# Reshaping a nanobody against a cupin protein

The surface covered here is a patch of strands and loops, mixing nonpolar and charged side chains, on a cupin domain-containing protein from Candidatus Methanoperedens nitroreducens. All structures and binding effects below came from computation, not experiment.

Target: MIEMKDALQTAPTVYTLLMENDRVRVLDVRVKPGEKVAMHAHPDHVAYVLGGQRLKFTSKDGKSKEYELKAGQVLWIEAGPHSVENISKVEAHVIMVELKPLIRPEIL

Starting nanobody: QVQLQESGGGLVQAGGSLRLSCAASGSTRPFYYMGWYRQAPGKQREFVAISWGYYTDYAGSVKGRFTISRDNAKNTVYLQMNSLEPEDTAVYYCNVYYQGRDYWGQGTQVTVSA

In silico complex, binder last:
Amino acid sequence: MIEMKDALQTAPTVYTLLMENDRVRVLDVRVKPGEKVAMHAHPDHVAYVLGGQRLKFTSKDGKSKEYELKAGQVLWIEAGPHSVENISKVEAHVIMVELKPLIRPEIL
Amino acid sequence: QVQLQESGGGLVQAGGSLRLSCAASGSTRPFYYMGWYRQAPGKQREFVAISWGYYTDYAGSVKGRFTISRDNAKNTVYLQMNSLEPEDTAVYYCNVYYQGRDYWGQGTQVTVSA
């Protein structure tokens, strides 16, 4: 059985709520050197990188990819589950803007 | 390519129950956003329910009566409809939002007689 778990509940030391309204939830993300974050899911989101060096992301199918972080990067990341490991000696620091779904179809 | 197939519609008397199913294909991963909309004759399509991650949301008119659920291993979303009213009569559409696009099934008719 595949479950999707919330980031704040899964990793409350990594994700900190900055603000939330009906459109977005904004998280401060800090992953310490060597820290591993258990499998959890995000909706579609924007990530703004403030600092860090290298993270390893593992998707639900067990495949992993390493990414080099660069301060000032802005990324669009599609919804889905992942786990994260900071495989560097530099704290990763990201502002994450999660998008809430549009509830209505377009009005004609 | 994402394809959606609804089932479970039919005719039921007021106060009755139906369970709709929507099998999704076109991805080996479970879809994150899956939901249900409906369209009554002469009206615009309206939101019914959505499952997104561990969250669920409902239209106010169905809250407490309808329950959305999913089986991620089967990439299938369900709508359990209880305490049906004639005003619930509509074509019910499965919806998936994926990679910036909405995908829709063909619809399944639900008719609630007084």

Residues are numbered sequentially along each chain, not by an antibody scheme. Each round altered the best design so far, called the template, and replaced residues always belong to the nanobody.

## Round 1: Arg29 and Trp52

Serine went in place of Arg29 in CDR1, and methionine in place of Trp52 in CDR2. The starting design had no reliable binding pose, so neither had known contacts. The pair was predicted to be probably harmful and was dropped. The pose remained uncertain, leaving the cause unclear.

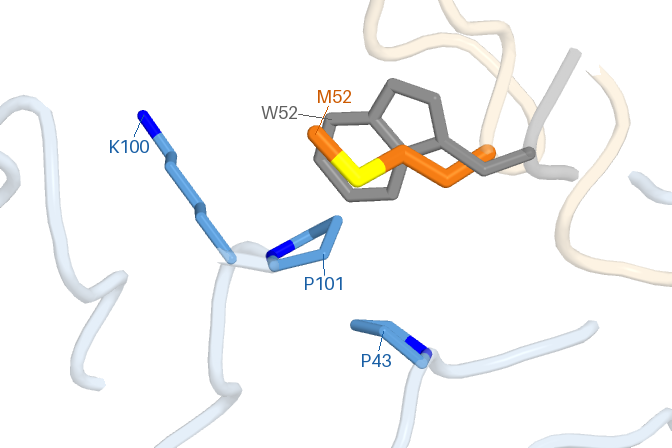
Methionine in place of Trp52 near the target's Pro43 and Pro101, with old side chains gray, new ones orange and target residues blue. Only one of the repeated predictions is pictured each time, with dashes for its possible hydrogen bonds; the text goes by what most predictions agree on, which may be fewer bonds.

## Round 2: Tyr33

Methionine was tried in place of Tyr33, another CDR1 residue without established contacts. This was predicted to be harmful. No dependable pose emerged, though the lost ring and hydroxyl may have mattered.

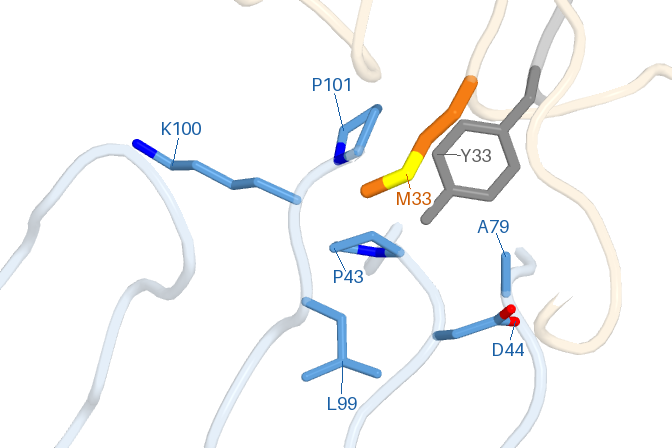
Methionine in place of Tyr33, with the target's Pro43, Asp44 and Pro101.

## Round 3: Tyr32

Next came asparagine in place of neighboring Tyr32, whose partners were also unknown. The prediction was harmful, and no pose was available to explain it.

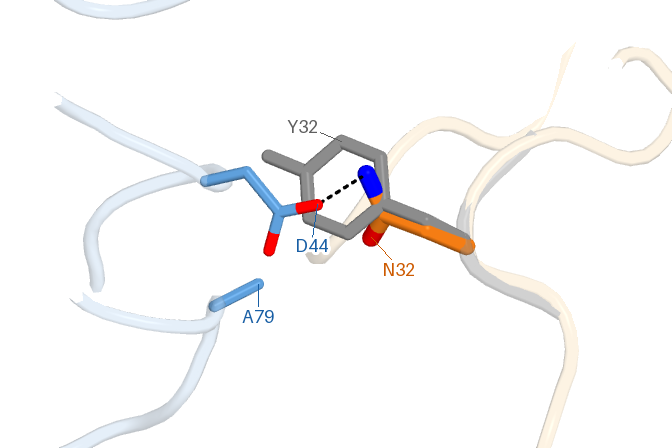
Asparagine in place of Tyr32, overlaid near the target's Asp44 and Ala79.

## Round 4: Tyr32

Arginine in place of the same tyrosine offered length and positive charge. It too was predicted to be harmful, with the pose still unresolved. Both replacements suggested something specific to tyrosine was useful here.

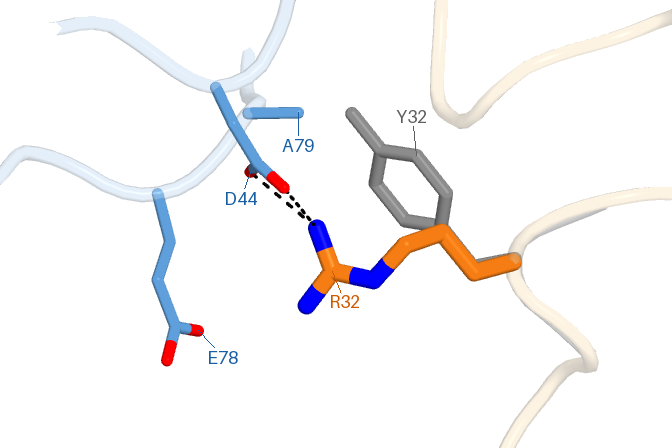
Arginine in place of Tyr32, overlaid near the target's Asp44 and Glu78.

## Round 5: Gly100

In CDR3, threonine went in place of Gly100, which had no assignable contacts. The replacement was predicted to be helpful and entered the template. A credible pose appeared, with Thr100 grazing the target's Trp76. So light a touch suggested that stiffening the loop also contributed.

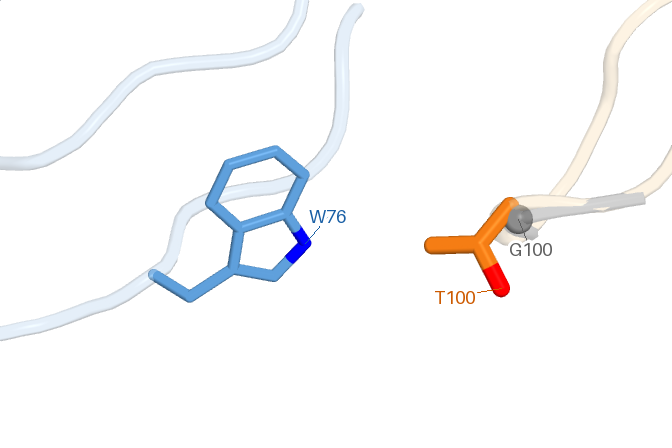
Threonine in place of Gly100, beside the target's Trp76.

## Round 6: Tyr98

Arginine was put in place of Tyr98, a CDR3 residue that brushed the target's Glu78. The change was predicted to be harmless but no improvement, so the template stood. Arg98 only brushed Glu78 too. The nanobody's Gln99 gained a hydrogen bond to that glutamate, perhaps offset by bonds lost between CDR2 and the target's Met4 and Asp6.

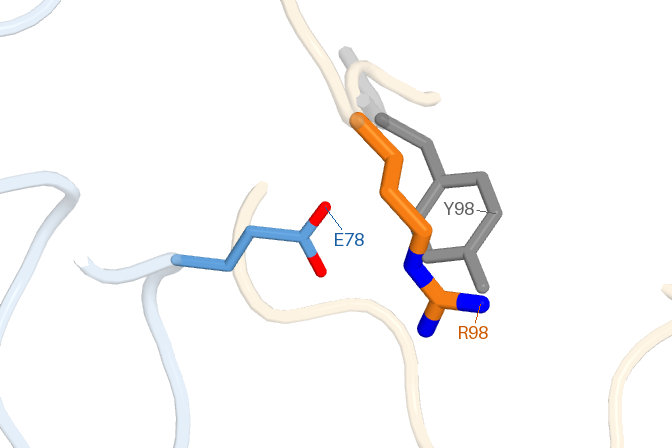
Arginine in place of Tyr98, beside the target's Glu78.

## Round 7: Tyr33 and Tyr54

Histidine went in place of Tyr33, and threonine in place of Tyr54 in CDR2. Tyr33 had rested against the target's Pro43, Ala79 and Pro101 and hydrogen-bonded to its Asp44 backbone. Tyr54 had touched the target's Gln9 and shared a backbone hydrogen bond with Met4.

Together they were predicted to be very harmful, and the pose became unreliable. Histidine may have been too short to reach Asp44, but the two effects could not be separated.

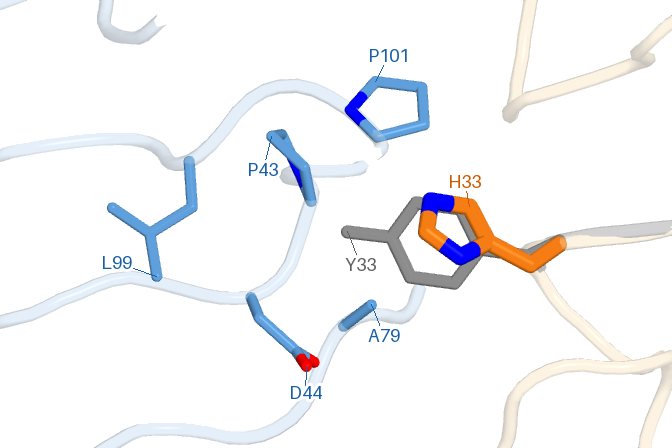
Histidine in place of Tyr33, overlaid near the target's Pro43, Asp44 and Pro101.

## Round 8: Tyr32 and Gly53

This round put phenylalanine in place of Tyr32 and serine in place of Gly53 in CDR2. The tyrosine had lain against the target's Met4, Ala41, His42, Pro43 and Ala79, while the glycine skimmed Met4. The predicted effect was very harmful. No trustworthy pose survived, and either change could have been responsible.

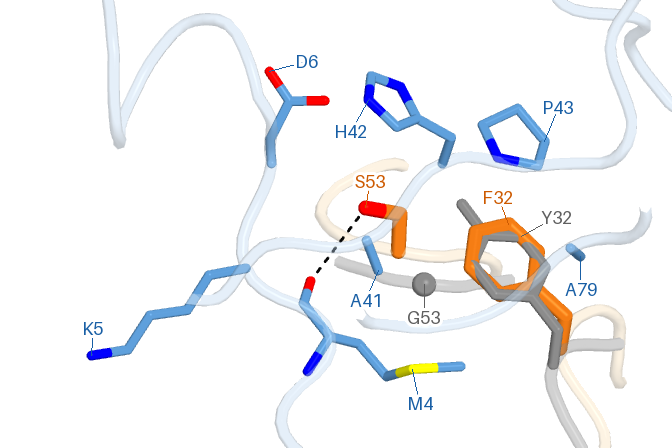
Phenylalanine in place of Tyr32 and serine in place of Gly53, with the target's Met4, His42 and Pro43.

## Round 9: Gly53 and Tyr54

Leucine went in place of Gly53 and methionine in place of Tyr54, where contact had been limited to the target's Met4 and Gln9. The pair was predicted to be very helpful and was carried forward.

Leu53 nestled against the target's Met4, His42 and Pro43, and Met54 against Met4 and Lys5. The nanobody's Tyr32 traded His42 and Pro43 for the target's Gly80 and Pro81. Burying more nonpolar surface around Met4 was a likely source of the gain.

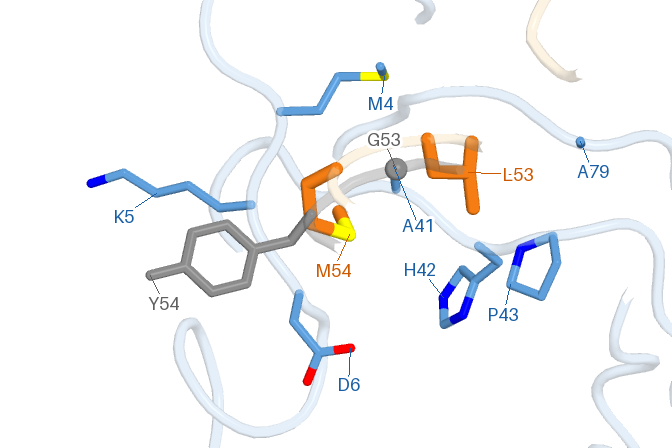
Leucine in place of Gly53 and methionine in place of Tyr54, with the target's Met4, Lys5 and His42.

## Round 10: Leu53

Glycine returned in place of Leu53, which had touched the target's Met4, His42 and Pro43, while Met54 stayed. The reversal was predicted to be harmful. Gly53 hardly reached Met4, and Met54 lost its hold on that residue. Leucine thus contributed in its own right, probably by filling space.

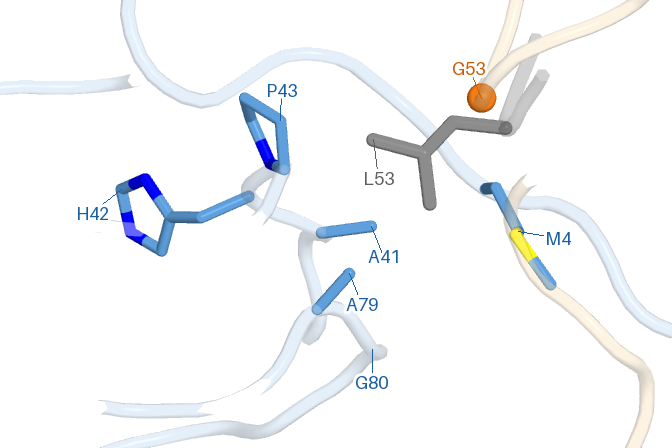
Glycine in place of Leu53, with the target's Met4, His42 and Pro43.

## Round 11: Leu53

Glutamine in place of Leu53 offered those three target residues a similarly sized but polar side chain. It was predicted to be very harmful, leaving no credible pose. Burying an amide without hydrogen-bond partners may have cost more than leaving a gap.

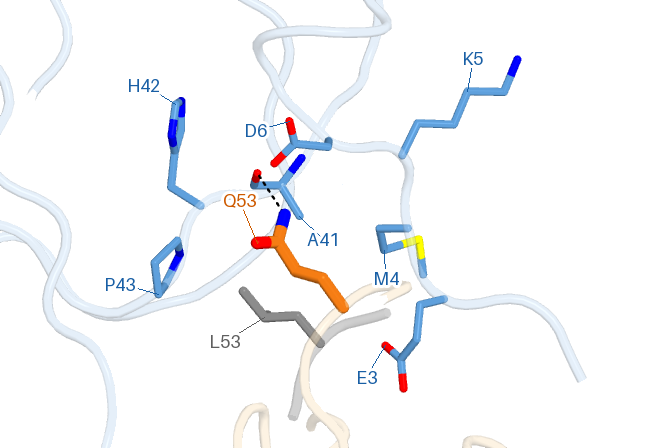
Glutamine in place of Leu53, with the target's Met4, His42 and Pro43.

## Round 12: Ile50

Leucine was tried in place of Ile50, a CDR2 residue leaning on the target's Pro101. This was predicted to be helpful and joined the template. Leu50 kept Pro101 and reached the target's Ile103, which the nanobody's Asp57 now touched too. Branching farther from the backbone apparently suited this nonpolar stretch.

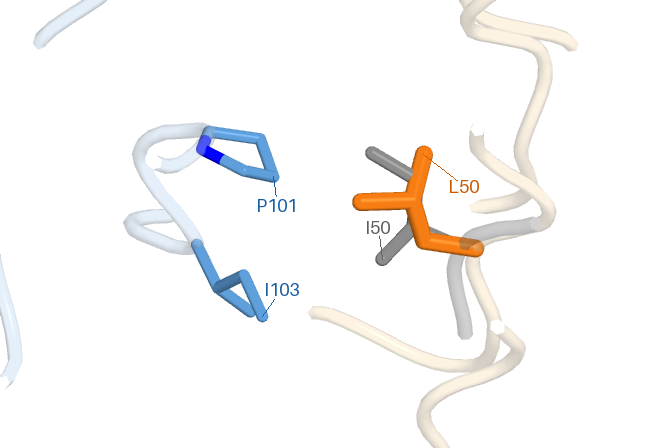
Leucine in place of Ile50, with the target's Pro101 and Ile103.

## Round 13: Leu53 and Asp102

Isoleucine went in place of Leu53, still against the target's Met4, His42 and Pro43, and alanine in place of Asp102, a CDR3 residue with no lasting contact. The combination was predicted to be very harmful, and the pose lost its definition. Isoleucine's branch near the backbone may have fitted poorly, though alanine could not be ruled out.

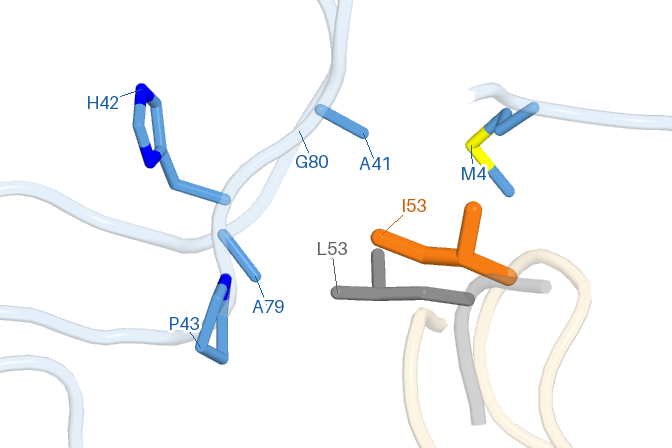
Isoleucine in place of Leu53, overlaid near the target's Met4, His42 and Pro43.

## Round 14: Thr28 and Asp102

Serine went in place of Thr28 in CDR1, and glutamate in place of Asp102. Neither old residue had touched the target consistently. Predicted to be helpful, both replacements were kept.

Ser28 still had no stable partner, but Glu102 formed a salt bridge with the target's Arg104. Framework residues Tyr37 and Arg45 gained contacts with the target's Ile107, and Gln44 with its Leu108. Glutamate's extra reach plausibly secured this tail, although it was never tested alone.

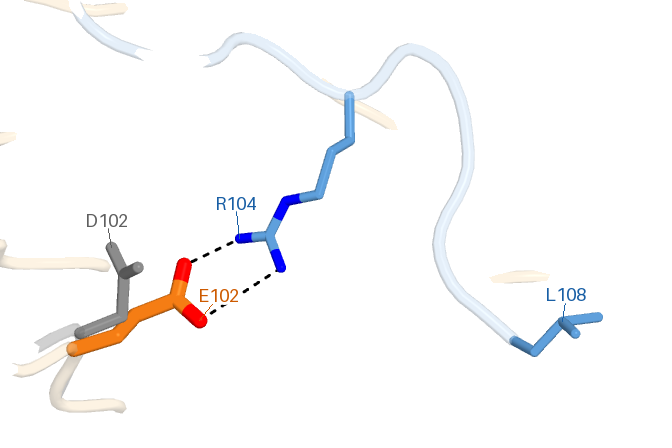
Glutamate in place of Asp102, with the target's Arg104 and Leu108.

## Round 15: Leu50 and Thr100

Phenylalanine was put in place of Leu50, which touched the target's Pro101 and Ile103, and isoleucine in place of Thr100, by then resting on its Trp76. The prediction for the pair was very harmful, with no reliable pose. Either larger side chain might have crowded its site.

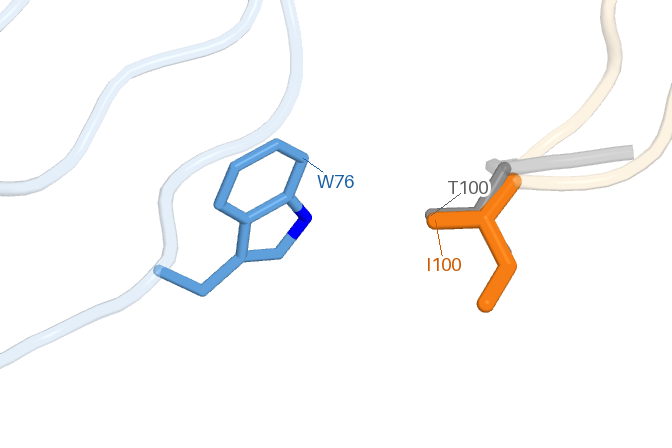
Isoleucine in place of Thr100, overlaid near the target's Trp76.

## Round 16: Tyr32

Phenylalanine in place of Tyr32 was now tried alone. The tyrosine had been lying against the target's Met4, Ala79, Gly80 and Pro81. Removing just its hydroxyl was predicted to be very harmful and left the pose uncertain. The hydroxyl appeared important, although the contacts showed no hydrogen bond to explain why.

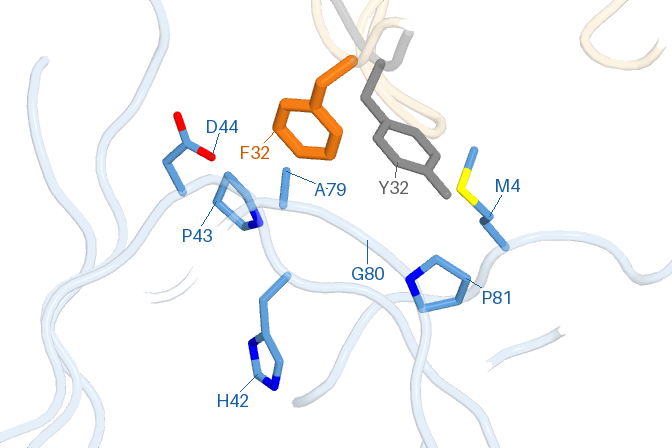
Phenylalanine in place of Tyr32, overlaid near the target's Met4, Ala79 and Pro81.

## Round 17: Met54

Glutamate went in place of Met54, which lay along the target's Met4, Lys5 and Asp6. It was predicted to be very harmful. Glu54 hydrogen-bonded to the backbones of Met4 and Asp6, but the pose shifted and the nanobody's Tyr33 lost its bond to the target's Asp44. Negative charge beside Asp6, with less nonpolar cover for Met4, may have outweighed the new bonds.

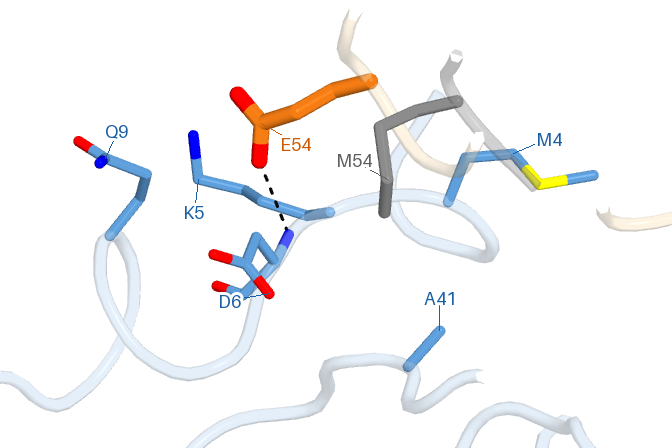
Glutamate in place of Met54, with the target's Met4, Lys5 and Asp6.

## What this target wants

The best design was the template from round 14, carrying Ser28, Leu50, Leu53, Met54, Thr100 and Glu102. It had a well-defined modelled interface and was predicted to bind far better than the start.

Final nanobody: QVQLQESGGGLVQAGGSLRLSCAASGSSRPFYYMGWYRQAPGKQREFVALSWLMYTDYAGSVKGRFTISRDNAKNTVYLQMNSLEPEDTAVYYCNVYYQTREYWGQGTQVTVSA

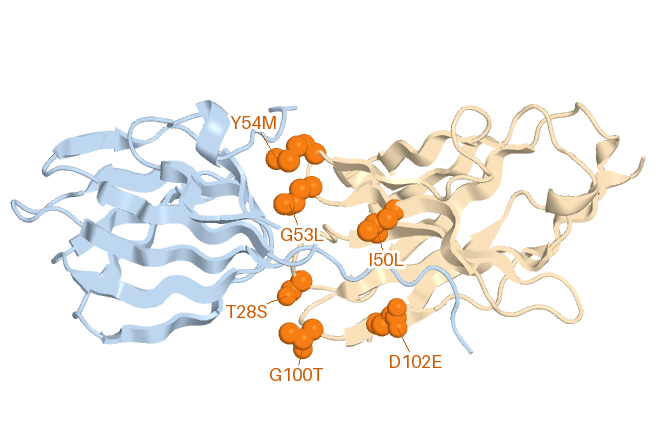
The final complex, with the target pale blue, the nanobody pale orange and the changed side chains as orange spheres.

The predictions favored nonpolar side chains in CDR2: leucine at 53 and methionine at 54 around the target's Met4, and leucine at 50 against its Pro101 and Ile103. In CDR1 they favored tyrosine at 32, against the target's Ala79 to Pro81, and at 33, bonded to its Asp44 backbone. In CDR3 they favored threonine at 100 beside the target's Trp76 and, less certainly, glutamate at 102 opposite its Arg104. The nanobody's Arg29 paired with the target's Glu78, while the framework held the target's tail.

The predictions argued against replacing either CDR1 tyrosine, leaving position 53 empty or polar, and putting negative charge at 54. Extra bulk at 50 and 100 was disfavored too, though only as a pair.